Side-chain variants of a nanobody against a PepSY domain-containing protein

A loop tyrosine, the only aromatic residue in a site rich in methionine, marked the surface considered here. The target was a PepSY domain-containing protein from Acidobacteriota, and the binder was a 124-residue nanobody. All structures and binding outcomes were computed, not measured.

Target sequence: MSFNKDTAAKKAMEDLATRLGVDEGGIETRSVDEKDFPDMSLGAPAEGEMSASMISSGWVIKLGADGKGYEYRADKYQLRLVDFEGTNHVVVS

Starting design: EVQLVESGGGLVQPGGSLRLSCAASGFDFDDGFMSWVRQAPGKGLEWVAVTELETGQKDYVDSVKGRFTISRDNAKKSLYLQMNSLRAEDTAVYYCARNPPVMPPGDDDSFGVRGQGTLVTVSS

Folding the sequences together gives this model.
Amino acid sequence: MSFNKDTAAKKAMEDLATRLGVDEGGIETRSVDEKDFPDMSLGAPAEGEMSASMISSGWVIKLGADGKGYEYRADKYQLRLVDFEGTNHVVVS
Amino acid sequence: EVQLVESGGGLVQPGGSLRLSCAASGFDFDDGFMSWVRQAPGKGLEWVAVTELETGQKDYVDSVKGRFTISRDNAKKSLYLQMNSLRAEDTAVYYCARNPPVMPPGDDDSFGVRGQGTLVTVSS
Repeated sequence: MSFNKDTAAKKAMEDLATRLGVDEGGIETRSVDEKDFPDMSLGAPAEGEMSASMISSGWVIKLGADGKGYEYRADKYQLRLVDFEGTNHVVVS
Repeated sequence: EVQLVESGGGLVQPGGSLRLSCAASGFDFDDGFMSWVRQAPGKGLEWVAVTELETGQKDYVDSVKGRFTISRDNAKKSLYLQMNSLRAEDTAVYYCARNPPVMPPGDDDSFGVRGQGTLVTVSS
């Protein structure tokens, strides 16, 4: 299944709600911006990954919850959570 | 059912060339990624090259850059690896694989579906 802007943002909200143990209603979408990423890890490699140096067009998804900000990155293939508790996470691939 | 069948392996002298082919079936072969991975005797799987089927963008592990070329023909549902200037250390079973956008090195579960492989032996 491939993402579009809306389905990627929805999946990011679902993932963040699960990670924080809160209802999705407690999560706000702050922005969803188009971005061309420099590699296939969207500039957010998980530990031990090798990332092809291929340009990927996707989105930066910024969410808020309980006064804190969270960043996801997506393209049509994948969703990543950036720098959550010190590491990057591949949410969907 | 997705199936991948590799061919074109053989015995070749150092400095020689081979062209590997991968015939794919069971999916549309127009989206996502295809890779060549290899396994040298007694070693784990090593990613070699990847291409994005829609765009034709590609990348390689450093040890084969300038010597190997990945390509695809979407109409024929085929993936290719042109291997030039072969070295003894290129000796391996080569597999084509349908994979997610990024794969950790040496993790067999990360390569997804792959074929039976084709043996390349580079020896004097």

Numbering ran sequentially along each chain, not by an antibody scheme. In the binder's first recognition loop, CDR1, F33 lay against target M40, M54 and Y77. CDR2 met target A52 to I55, K76 and Y77, while CDR3 reached target M40, E49, M50, Y77 and Q78. Each mutant was made from, and compared with, the best binder so far, called the working design.

(1) With E to K at position 52, the mutant was predicted to underperform the starting design, which was retained. This CDR2 glutamate had rested against target Y77 and hydrogen-bonded to it. Lysine reversed the charge and could not accept such a bond, a possible cause, although the mutant could not be placed reliably on the target.

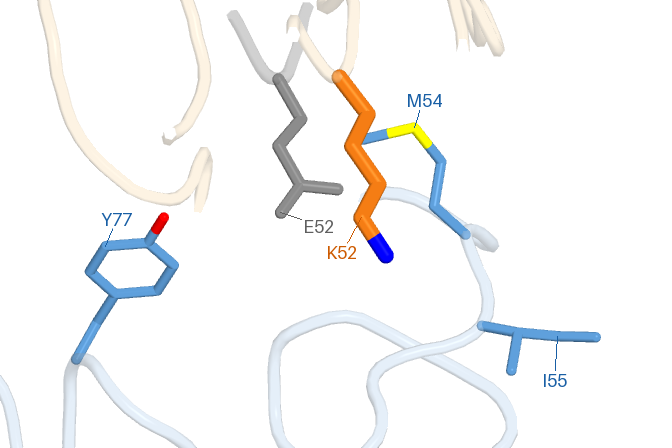
E to K at position 52 near target M54, I55 and Y77, with the old side chain gray, the new one orange and target residues blue. Each close-up shows one of several predicted models, with close polar atoms joined by dashes; the description keeps to bonds found in a majority of the models.

(2) After V to T at position 50 and P to G at position 100, predicted binding improved, and both edits were carried forward. In CDR2, valine had only grazed target A52 and M54, whereas the similarly sized threonine settled against M54. Position 100 made no lasting target contact in either form, though glycine may have relaxed CDR3. Neither edit could be credited separately.

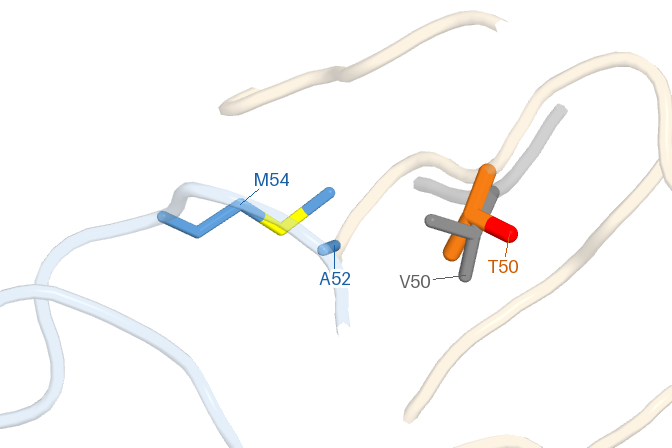
V to T at position 50 beside target A52 and M54.

(3) For F to Y at position 33 with Q to A at position 57, predicted affinity was severely compromised, and no reliable pose emerged. Tyrosine added a hydroxyl to the ring lying among target M40, M54 and Y77. Alanine removed the CDR2 amide that had bonded to the backbone of target I55. Either could have been responsible.

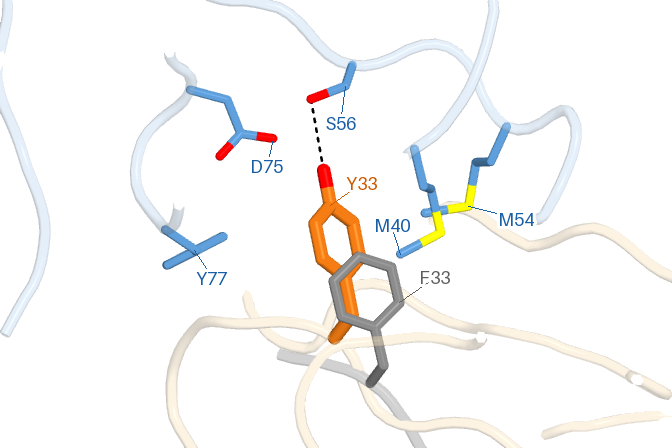
F to Y at position 33 among target M40, M54 and Y77.

(4) E to K at position 52, now made alongside T50 and G100, was predicted to underperform the working design by a wide margin. Again the complex could not be modelled with confidence, suggesting that this binder still depended on the glutamate's hydrogen bond to target Y77.

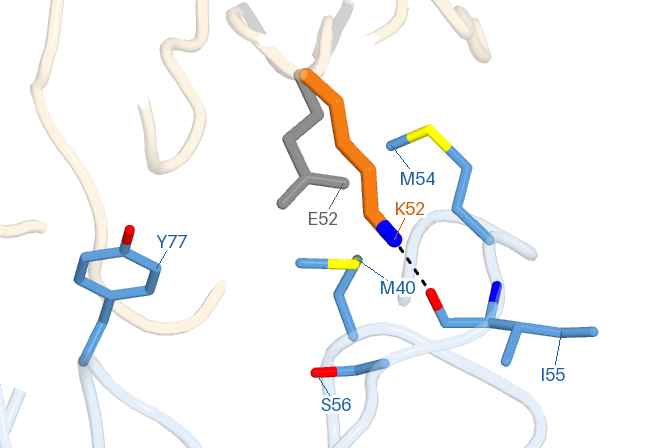
E to K at position 52 near target M40, M54 and Y77.

(5) After D to A at position 59 and P to V at position 101, computed binding deteriorated. Aspartate had bonded to the backbone of target S53, which alanine's side chain could not do; it met target M54 instead. Valine kept proline's contact with target M40 but exchanged Y77 and Q78 for E49 and S51. The binder shifted and lost its bonds to the backbones of target I55 and M50, probably outweighing new contacts at target Y77 and A52.

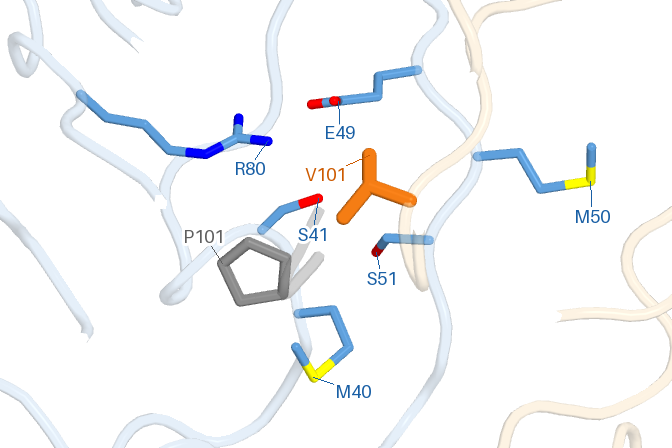
P to V at position 101 near target M40, E49 and S51, with the old binder laid onto the new pose.

(6) For D to S at position 31 with F to Y at position 33, expected affinity was reduced. Tyrosine kept the ring's target partners, and serine lay against target Y77 where aspartate had skimmed K76. Despite gains elsewhere, including a salt bridge from binder E52 to target K76, the bond to target S53 and the contact with Q78 disappeared. Those losses may have mattered more.

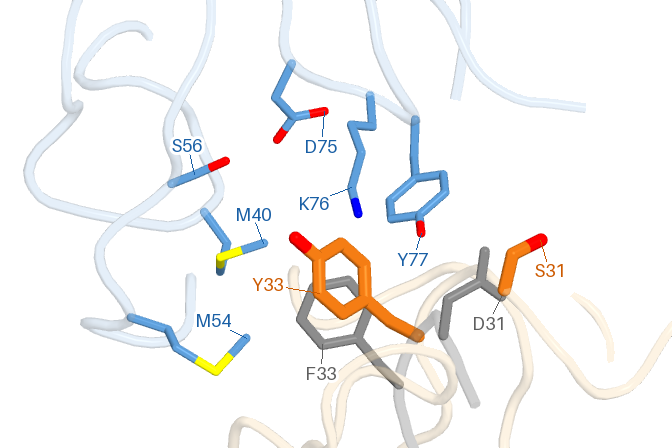
F to Y at position 33 and D to S at position 31 near target M40, M54, K76 and Y77.

(7) The mutant with P to A at position 101 and V to I at position 102 ranked below the working design in predicted binding. Alanine gave up proline's contacts with target M40, Y77 and Q78. Valine had fitted against target M40, S41, E49 and S51, but isoleucine only brushed E49 and M50. The pose moved and the bonds to target I55 and M50 broke, suggesting that shape mattered here beyond hydrophobicity.

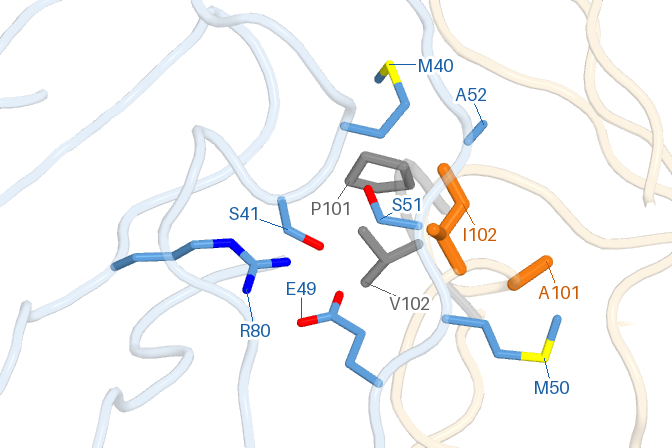
P to A at position 101 and V to I at position 102 near target M40, E49 and M50.

(8) After K to F at position 58 and P to Y at position 105, predicted binding improved greatly, and this became the working design. Position 58 stayed at the fringe of target M54. Tyrosine kept proline's contacts with target G48 and E49, added M50, and formed a main-chain hydrogen bond with G48, plausibly through the backbone NH that proline lacks. Binder P101 also reached target S93, and binder M103 reached target M40. The contacts pointed to position 105, but neither edit was tested alone.

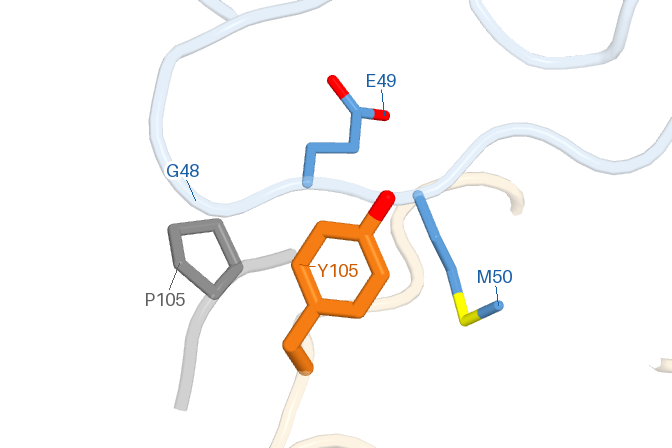
P to Y at position 105 beside target G48, E49 and M50, with the old binder laid onto the new pose.

(9) For E to K at position 52 in this background, predicted affinity was essentially unaltered, and the edit was not kept. Lysine lost the bond to target Y77 and made only glancing contacts, but binder G32 and E54 each gained a hydrogen bond to that tyrosine. These bonds, perhaps with the added CDR3 contacts, may have offset a previously costly edit.

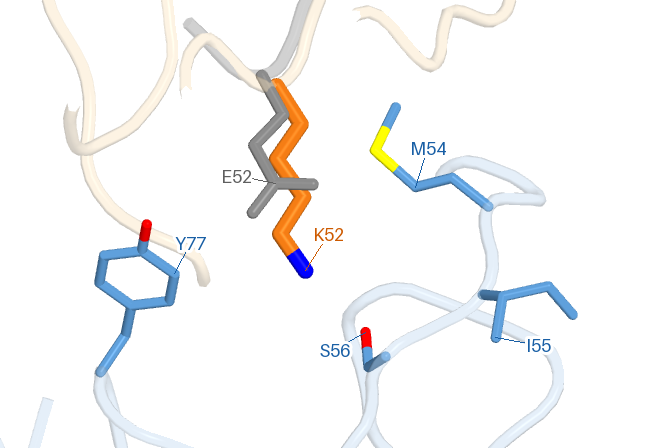
E to K at position 52 near target M54, I55, S56 and Y77.

(10) With G to S at position 32, the mutant fell far below the working design in predicted binding and had no trustworthy pose. Glycine had scarcely touched target Y77, so contacts did not explain the result. CDR1 may have needed glycine's small size or backbone freedom.

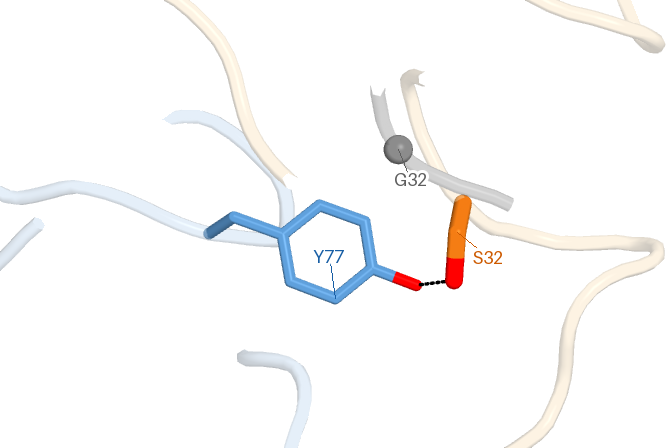
G to S at position 32 beside target Y77.

(11) After Q to L at position 57 and D to Y at position 59, modelled binding deteriorated sharply, leaving the binder's placement uncertain. The original pair had covered target A52 to I55 and bonded to the backbone at S53 and I55. Nonpolar leucine and bulky tyrosine were probably poor partners for this exposed main chain.

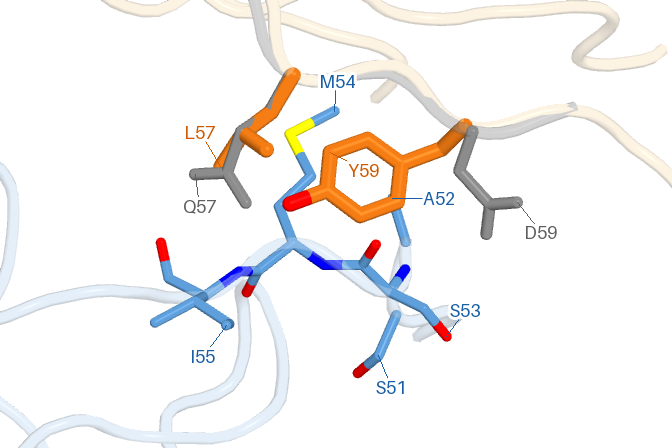
Q to L at position 57 and D to Y at position 59 along target S51 to I55, with the mutant laid onto the earlier pose.

(12) For D to E at position 59, computed affinity was severely compromised. Glutamate kept the charge but lost the backbone bond to target S53 and only skimmed A52 and S53, while binder P101 parted from target S93. One extra methylene apparently put the carboxylate out of position.

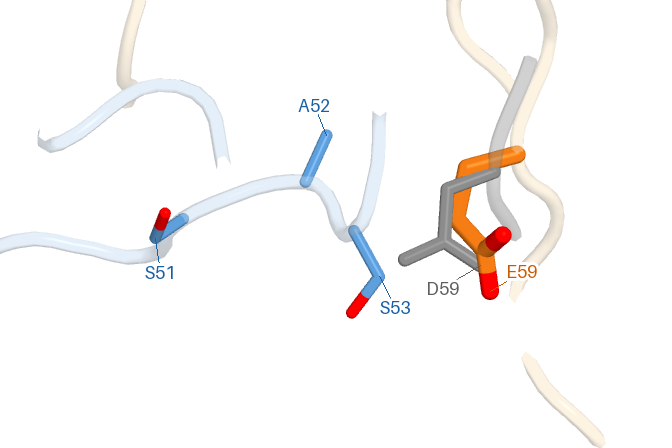
D to E at position 59 beside target S51, A52 and S53.

(13) Q to Y at position 57 with M to L at position 103 was predicted to underperform the working design greatly. Tyrosine still met target M54 but lost the bond to I55. Leucine preserved the main-chain bond to target M50, yet lacked methionine's packing against M40, M50 and A52. The binder shifted, and its D31 lost links to target K76 and Y77. New contacts elsewhere apparently did not compensate.

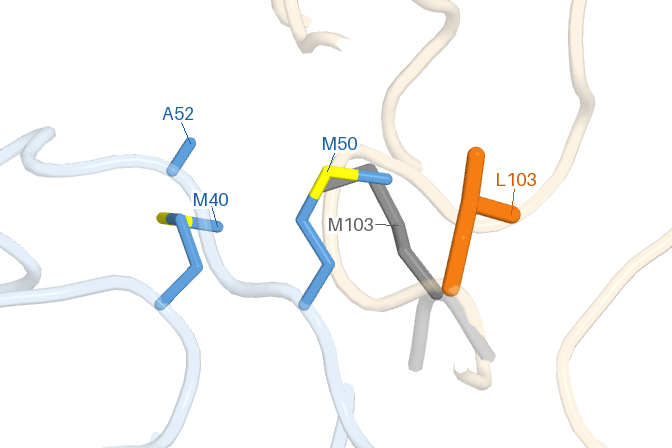
M to L at position 103 near target M40, M50 and A52.

(14) After M to F at position 103 and Y to L at position 105, predicted binding weakened. Both main-chain bonds survived, and leucine retained tyrosine's target partners. Phenylalanine, however, touched target M50 without reaching M40 or A52, perhaps being too rigid to follow methionine's path. Contacts also changed elsewhere, and the cost could not be assigned to one edit.

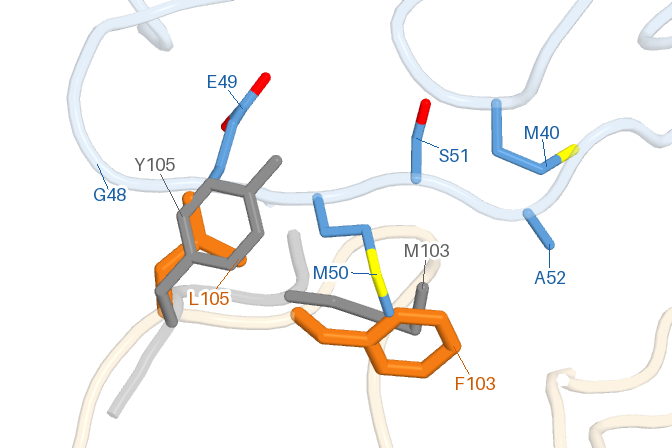
M to F at position 103 and Y to L at position 105 near target M40, G48, E49 and M50.

(15) For F to D at position 33 with Q to V at position 57, expected affinity fell steeply, and no dependable complex was obtained. Aspartate put a charge where the ring had met target M40, M54 and Y77, and valine could not reproduce glutamine's bond to target I55. Both were plausible liabilities.

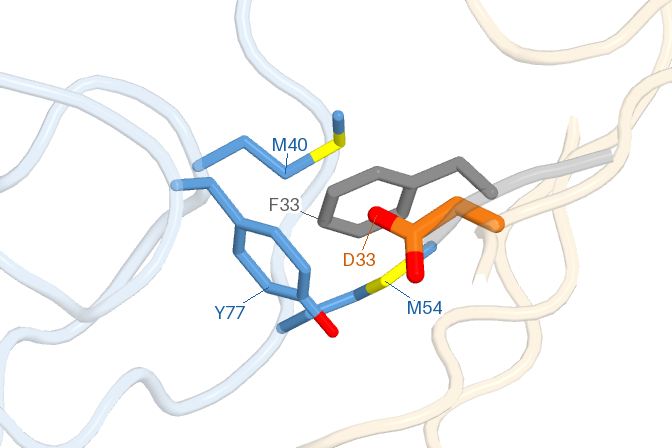
F to D at position 33 among target M40, M54 and Y77, with the mutant laid onto the earlier pose.

(16) With P to I at position 104, the mutant was predicted to outperform the working design and replaced it. Proline had only brushed target G48 to M50, whereas isoleucine lay against G48 and E49. The backbone of binder G32 gained a bond to target Y77, although binder M103 and Y105 shed some packing. The benefit may have come from closer contact or from releasing proline's constraint on CDR3.

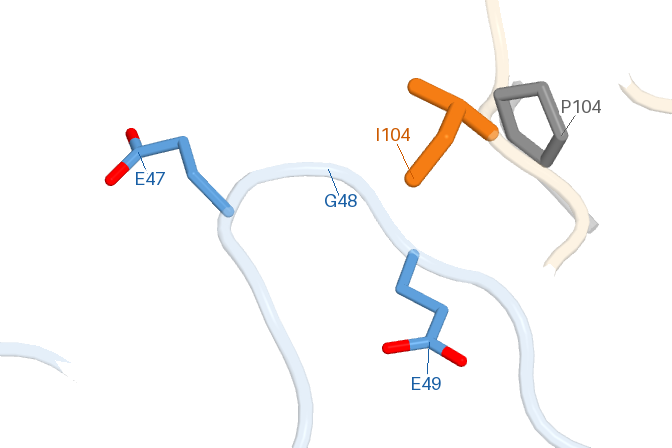
P to I at position 104 beside target E47, G48 and E49.

(17) After G to L at position 32 and M to I at position 103, computed binding deteriorated greatly. Leucine leaned on target Y77, but glycine's backbone bond to it was gone. Isoleucine held target M50 while losing M40, and binder W47 left target A52. Crowding in CDR1 and shorter reach in CDR3 may both have contributed.

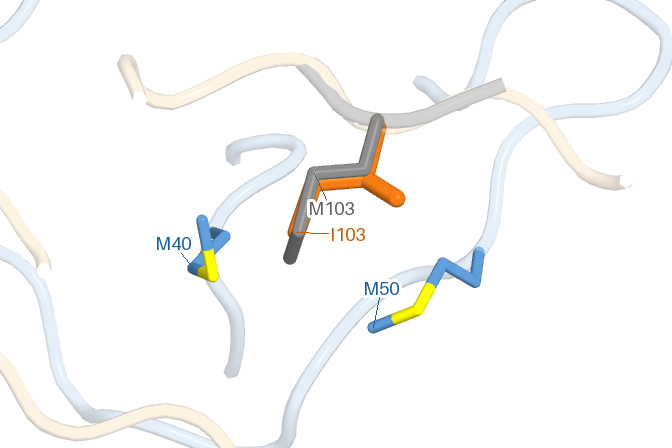
M to I at position 103 near target M40 and M50.

(18) For F to Y at position 33 with D to P at position 59, predicted affinity was heavily compromised, with no credible pose to inspect. Proline removed the carboxylate that had bonded to target S53 and may have distorted CDR2. Tyrosine's hydroxyl, near target M40 and M54, may have added to the cost.

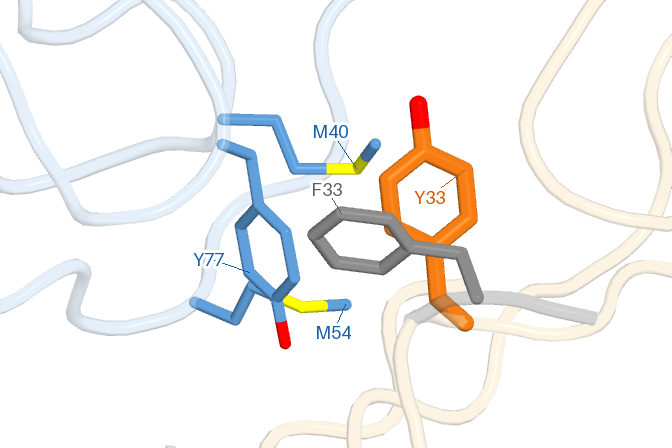
F to Y at position 33 among target M40, M54 and Y77, with the mutant laid onto the earlier pose.

(19) With I to E at position 104, the mutant roughly matched the working design in predicted binding, so isoleucine stayed. Glutamate made only light contact with target G48 to M50, and binder G32 lost its bond to target Y77. The earlier gain at this position therefore seemed to owe more to removing proline than to isoleucine's packing.

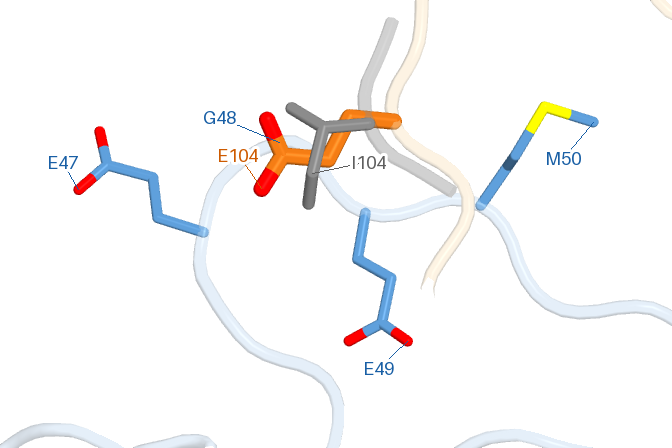
I to E at position 104 beside target E47 to M50.

The best design overall was mutant 16, predicted to bind far better than the start. It carried T50, F58, G100, I104 and Y105.

Final design: EVQLVESGGGLVQPGGSLRLSCAASGFDFDDGFMSWVRQAPGKGLEWVATTELETGQFDYVDSVKGRFTISRDNAKKSLYLQMNSLRAEDTAVYYCARNGPVMIYGDDDSFGVRGQGTLVTVSS

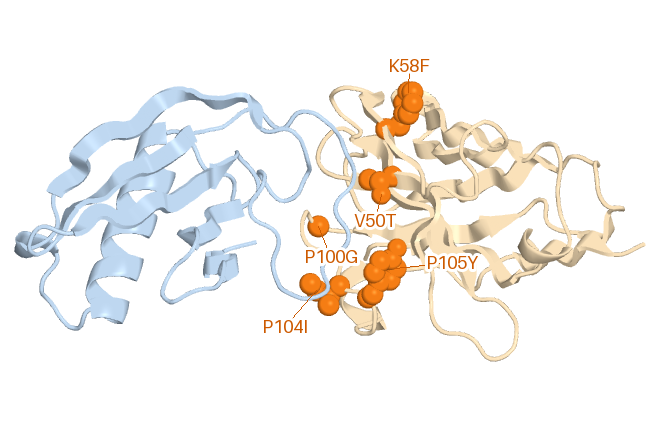
The final complex, with the target pale blue, the binder pale orange and side chains differing from the start as orange spheres.

The predictions favored a binder that combined nonpolar packing with hydrogen bonds to the target's loop backbones. Binder F33 covered target M40, M54 and Y77, while binder Q57 and D59 offered polar groups to the backbone of target I55 and S53. At position 59, aspartate's length appeared essential, since charge alone did not suffice. In CDR3, the preferred residues were compact P101 and V102, a flexible M103 spanning target M40 and M50, and non-proline residues at 104 and 105, with Y105 bonding to the backbone of target G48. Binder E54 paired with target K76, and E52 bonded to target Y77, although lysine was tolerated at 52 once F58 and Y105 were present.

The clearest edits to avoid, by prediction, were serine in place of G32 and glutamate in place of D59, each very costly alone. Every mutant that replaced binder F33, Q57, P101, V102 or M103 was also disfavored, but those edits came in pairs, so their individual costs remained inferences, as did the separate benefits of T50, F58, G100 and Y105.